Side-chain edits in a minibinder against a putative TetR family regulator

The surface this binder covers is a cluster of short helices and connecting loops near the N-terminus of a putative TetR family transcriptional regulator from Actinomycetes. It mixes positively charged side chains with small polar and hydrophobic ones.

The target sequence is: MSVKQGSTRPNSPQVRNPEDRRQRIVEAAAELLTEGGGRLTHRLVAQRADVPLGSTTYYFATLDDLVEQALQHLAVQTDAELDEVAQALADSDGSPEAIAALMHEHLQDADRVRTETTLYAAGIERPELREISRRWFKGLVAVLSEFVDTETAQLMAVFADGVTLHASLHDEPIDRAAIERVTRLLLAGSYGTSPDSTVTETEKS

The starting design, a helical minibinder of 71 residues, is: SFPTPEEVDNMSDEELEELFEEYRKEKEKLGDGKEGLKFQYNFFKLLAQAFGQEENEEFKEFLEFIKKQFQ

All structures and outcomes here are computed predictions, untested at the bench. Each variant is built on, and compared with, the best design so far, called the current lead.

The binder is first modified through F44Y, and its predicted affinity rises. In binder helix 3, Phe44 lies against the target's Gly54, Thr57 and Tyr58. Tyrosine keeps the ring and adds a hydroxyl, staying on Gly54 and Tyr58 but leaving Thr57. In a nearby binder loop, Gln53 gains a hydrogen bond to the backbone of target Leu53, and Asn56 meets target Pro52, so the benefit may be partly indirect. The edit is kept.

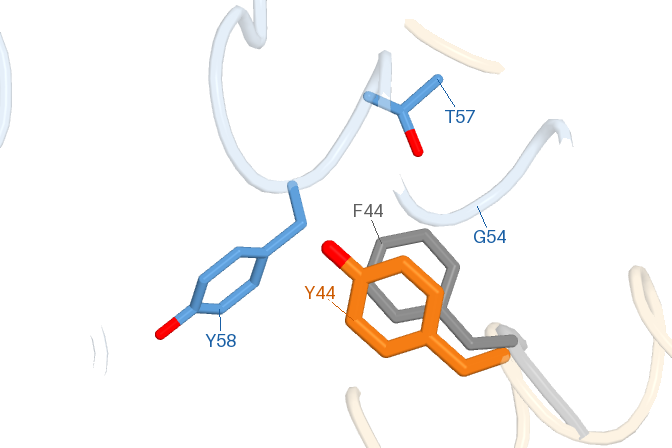
F44Y beside target Gly54, Thr57 and Tyr58, with the old side chain gray, the new one orange and target residues blue. These views use one predicted model apiece and draw its polar contacts as dashes; the text follows the consensus of the predictions, so the two can differ.

In the event of F20L, affinity is expected to stay about the same. Phe20, in binder helix 2, touches the target's His42, Leu53 and Thr57. The smaller leucine loses Leu53, but binder Leu16 picks it up and binder Tyr44 reaches Thr57, which may compensate. The current lead retains Phe20.

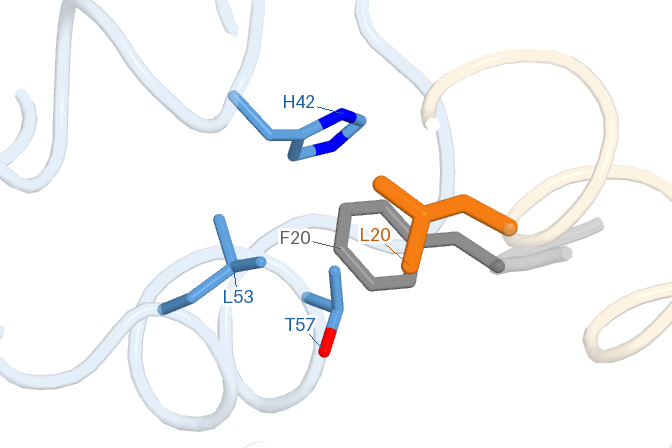
F20L with target His42, Leu53 and Thr57.

The variant carrying D13L is predicted to bind far less well than the current lead. Asp13, in binder helix 2, rests against target Thr41 and forms a salt bridge with target Arg43. With leucine, the binder cannot be placed reliably. A likely cause is that a hydrocarbon side chain offers the arginine no opposite charge.

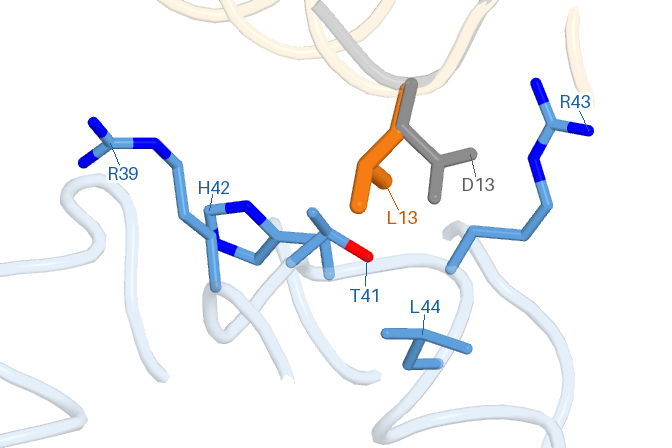
D13L laid onto the earlier design's pose, near target Thr41, His42 and Arg43.

With R24E in place, the binder falls behind the current lead in modelled binding. Its Arg24, also in helix 2, lies along the target's Ala61 and Thr62. Glutamate is shorter and oppositely charged, and leaves the binding position uncertain. No salt bridge is at stake, so the contacts do not say whether reach or charge matters.

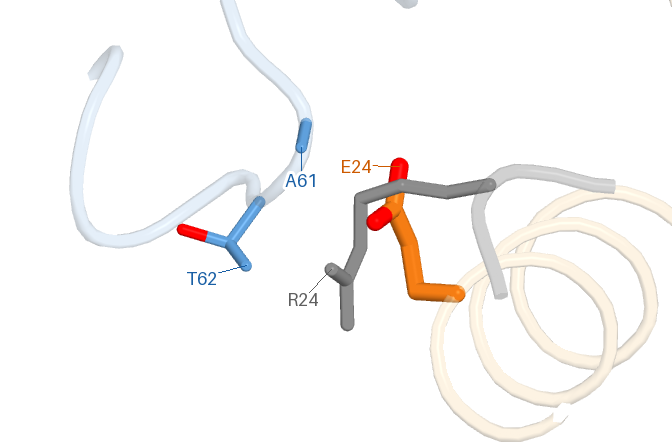
R24E with target Ala61 and Thr62.

By the calculations, E58V appears to compromise binding. Glu58, in binder helix 4, makes a salt bridge with target Arg21, while the valine variant yields no dependable arrangement. This spot probably suits a flexible polar side chain, and valine is also less comfortable in a helix.

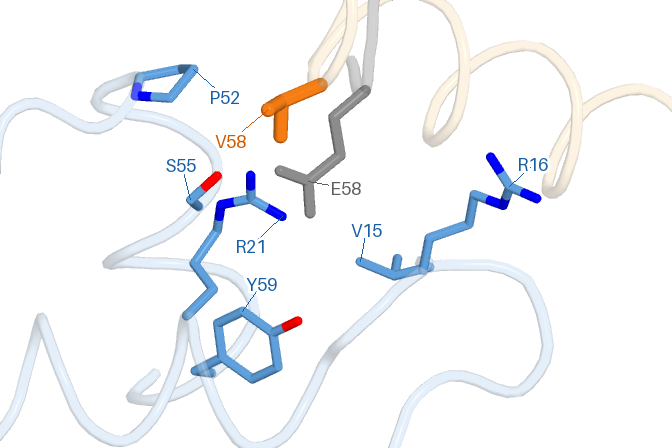
E58V overlaid on the earlier design's pose, near target Arg21, Pro52 and Ser55.

When the binder is altered through L47N, its computed affinity falls. Leu47, in binder helix 3, only grazes the target's Gly54 and Thr57, and the variant has no trustworthy placement, so contacts explain little. A polar asparagine may disturb the binder's own helix or packing.

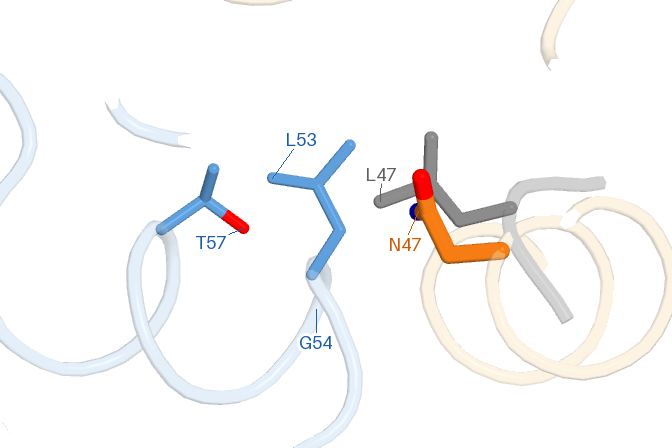
L47N with target Leu53, Gly54 and Thr57.

Given E17W, affinity is expected to drop sharply. Glu17, in binder helix 2, fits against the target's Thr41, His42 and Leu63, hydrogen bonding to both the backbone and the side chain of His42. Tryptophan gives no convincing complex, presumably because its bulky ring cannot stand in for a carboxylate that accepts hydrogen bonds. The current lead still carries only F44Y.

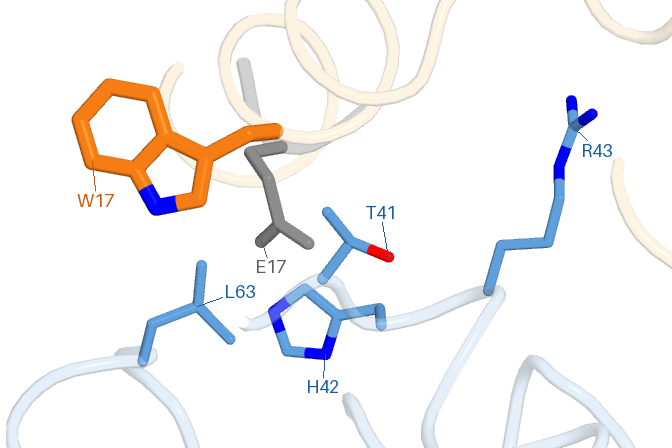
E17W with target Thr41, His42, Arg43 and Leu63.

Here the binder carries F62I, and it outperforms the current lead in predicted binding. Phe62, in binder helix 4, contacts target Tyr58; isoleucine holds that contact and adds target Ser55. Binder Tyr44 now touches target Thr57 and hydrogen bonds to its backbone, and binder Glu61 forms a salt bridge with target Arg21, although binder Gln53 loses its bond to target Leu53. The smaller side chain may let the helices settle more closely. F62I is carried forward.

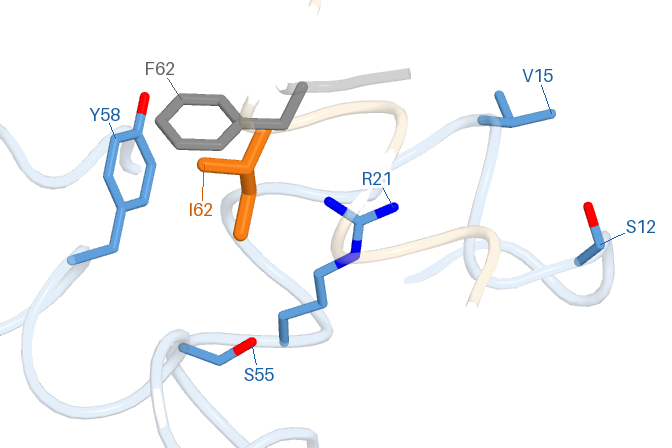
F62I with target Arg21, Ser55 and Tyr58.

With Y44P in place, modelled binding is far weaker than the current lead's. Binder Tyr44 by now covers the target's Gly54, Thr57 and Tyr58, hydrogen bonding to the backbone of the latter two and to the Thr57 side chain. Proline has neither aromatic ring nor hydroxyl and tends to break helices, any of which could explain why no reliable complex emerges.

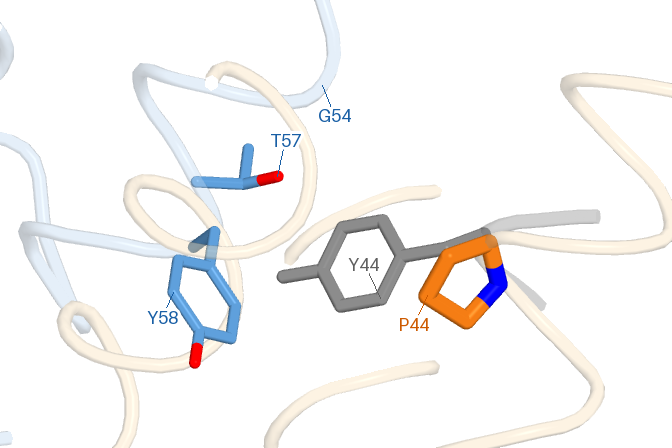
Y44P laid onto the earlier design's pose, beside target Gly54, Thr57 and Tyr58.

According to the prediction, M11Q weakens binding. Met11 sits in the binder loop before helix 2 and hydrogen bonds through its backbone to target Arg43. Glutamine loses that bond and hardly reaches the arginine. Since it has the same backbone atoms, it may act by shifting the loop.

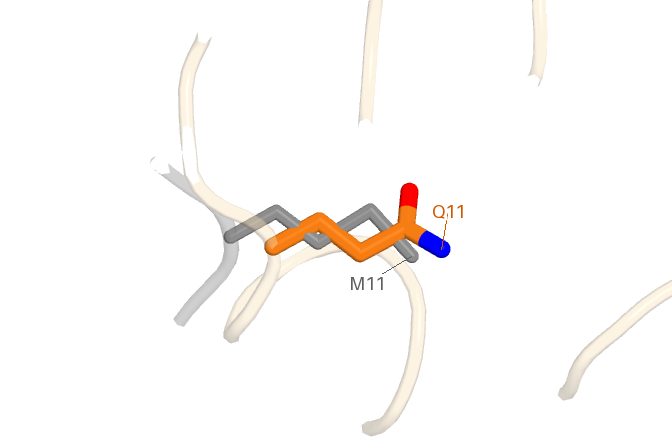
M11Q, with no target residue close enough to be drawn.

The binder is next changed through F59M, and its predicted affinity rises greatly. In binder helix 4, methionine touches the target's Pro52 and Gly54, just as phenylalanine does. The gains lie elsewhere: binder Asp13 hydrogen bonds to target Thr41, and binder Glu58 meets target Ser55 and hydrogen bonds to it. A flexible chain in place of a rigid ring plausibly lets the whole interface seat better. F59M joins the current lead.

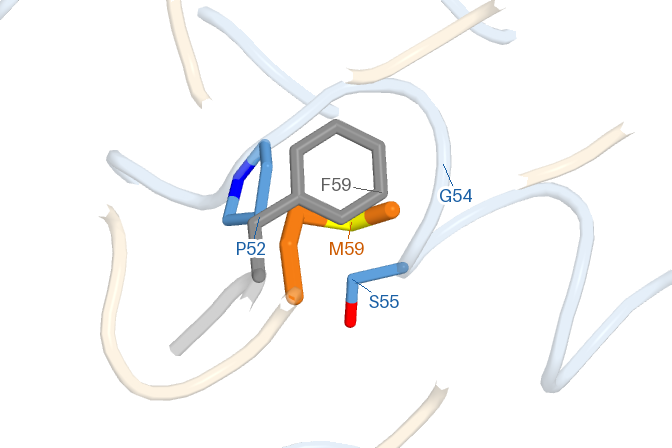
F59M with target Pro52, Gly54 and Ser55.

In the case of Q40E, computed affinity stays roughly level. In binder helix 3, glutamine and glutamate alike only brush target Tyr58, so the added charge seems to have little to act on. The edit is not kept.

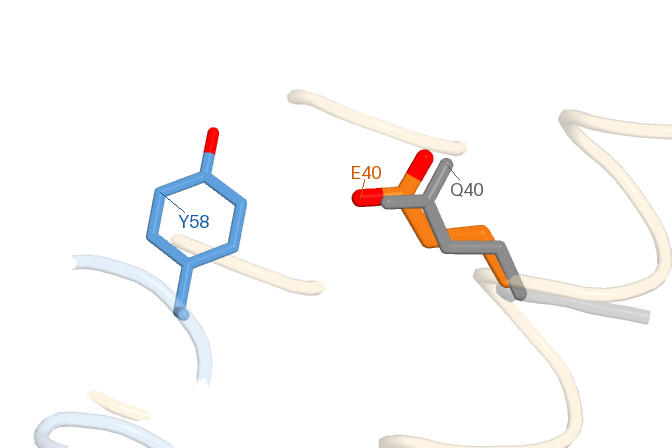
Q40E with target Tyr58.

The variant bearing M11Y about matches the current lead in predicted binding. Tyrosine preserves the binder's backbone hydrogen bond to target Arg43, which glutamine does not. This suggests that the bond matters more than the exact side chain. Met11 stays.

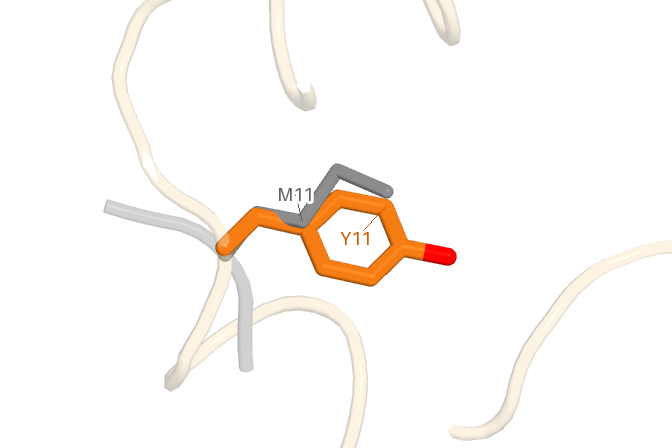
M11Y, with no target residue near enough to appear.

With E58F in place, the binder is predicted to underperform the current lead. Binder Glu58 now lies against the target's Arg21, Pro52 and Ser55, with a hydrogen bond to the serine. Phenylalanine keeps Arg21 and Pro52 and adds target Val51, but gives up Ser55. As with valine, a hydrophobic side chain seems a poor trade for a polar interaction.

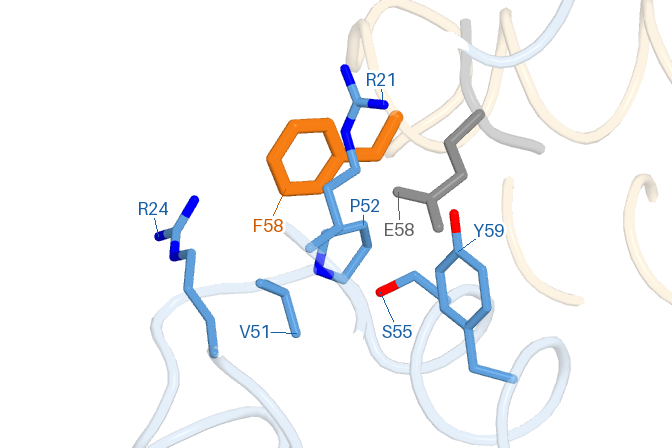
E58F with target Arg21, Val51, Pro52 and Ser55.

As modelled, Y44D appears to compromise binding severely. Aspartate scarcely reaches target Thr57, losing the tyrosine's packing and its hydrogen bonds to the target backbone. Binder Gln53 regains its bond to target Leu53, but binder Asp13 parts from target Thr41 and binder Glu17 from target Leu63. Together with the proline result, this suggests that the ring helps position the wider interface.

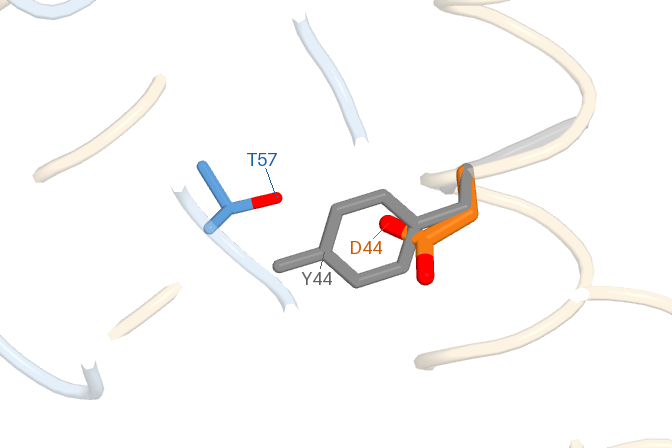
Y44D beside target Thr57, with the old binder laid onto the new pose.

The best design overall is F44Y+F59M+F62I, predicted to bind far better than the start and with a confidently modelled interface.

Its sequence is: SFPTPEEVDNMSDEELEELFEEYRKEKEKLGDGKEGLKFQYNFYKLLAQAFGQEENEEMKEILEFIKKQFQ

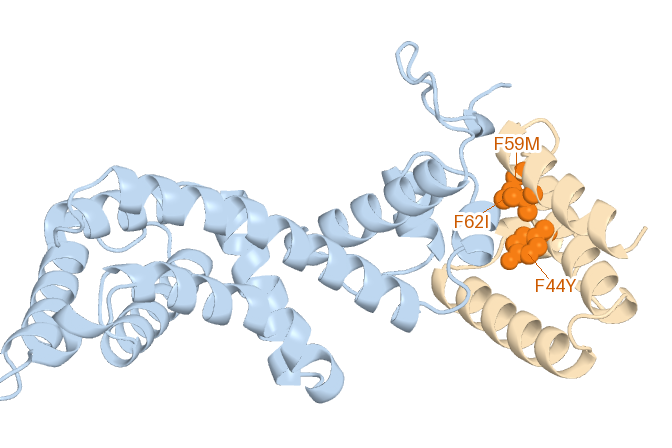
The whole final complex, with the target pale blue, the binder pale orange and the side chains that differ from the start as orange spheres.

For this target, the predictions favor acidic side chains at binder positions 13 and 17, facing the target's Thr41, His42 and Arg43. They favor tyrosine at binder position 44, where it can both cover the target's Gly54, Thr57 and Tyr58 and hydrogen bond to the backbone there. In binder helix 4, methionine at 59 and isoleucine at 62 are preferred to phenylalanine along the target stretch from Pro52 to Tyr58, with glutamate at 58 beside target Arg21 and Ser55. Binder Arg24 and Leu47 are best retained, along with a residue at 11 that preserves the backbone bond to target Arg43. Binder position 20 tolerates leucine, and position 40 glutamate.

The predictions weigh most heavily against hydrophobic replacements for the binder's Asp13 or Glu17, and against proline or aspartate at 44. They also disfavor a hydrophobic side chain at binder position 58, glutamate at 24, asparagine at 47 and glutamine at 11.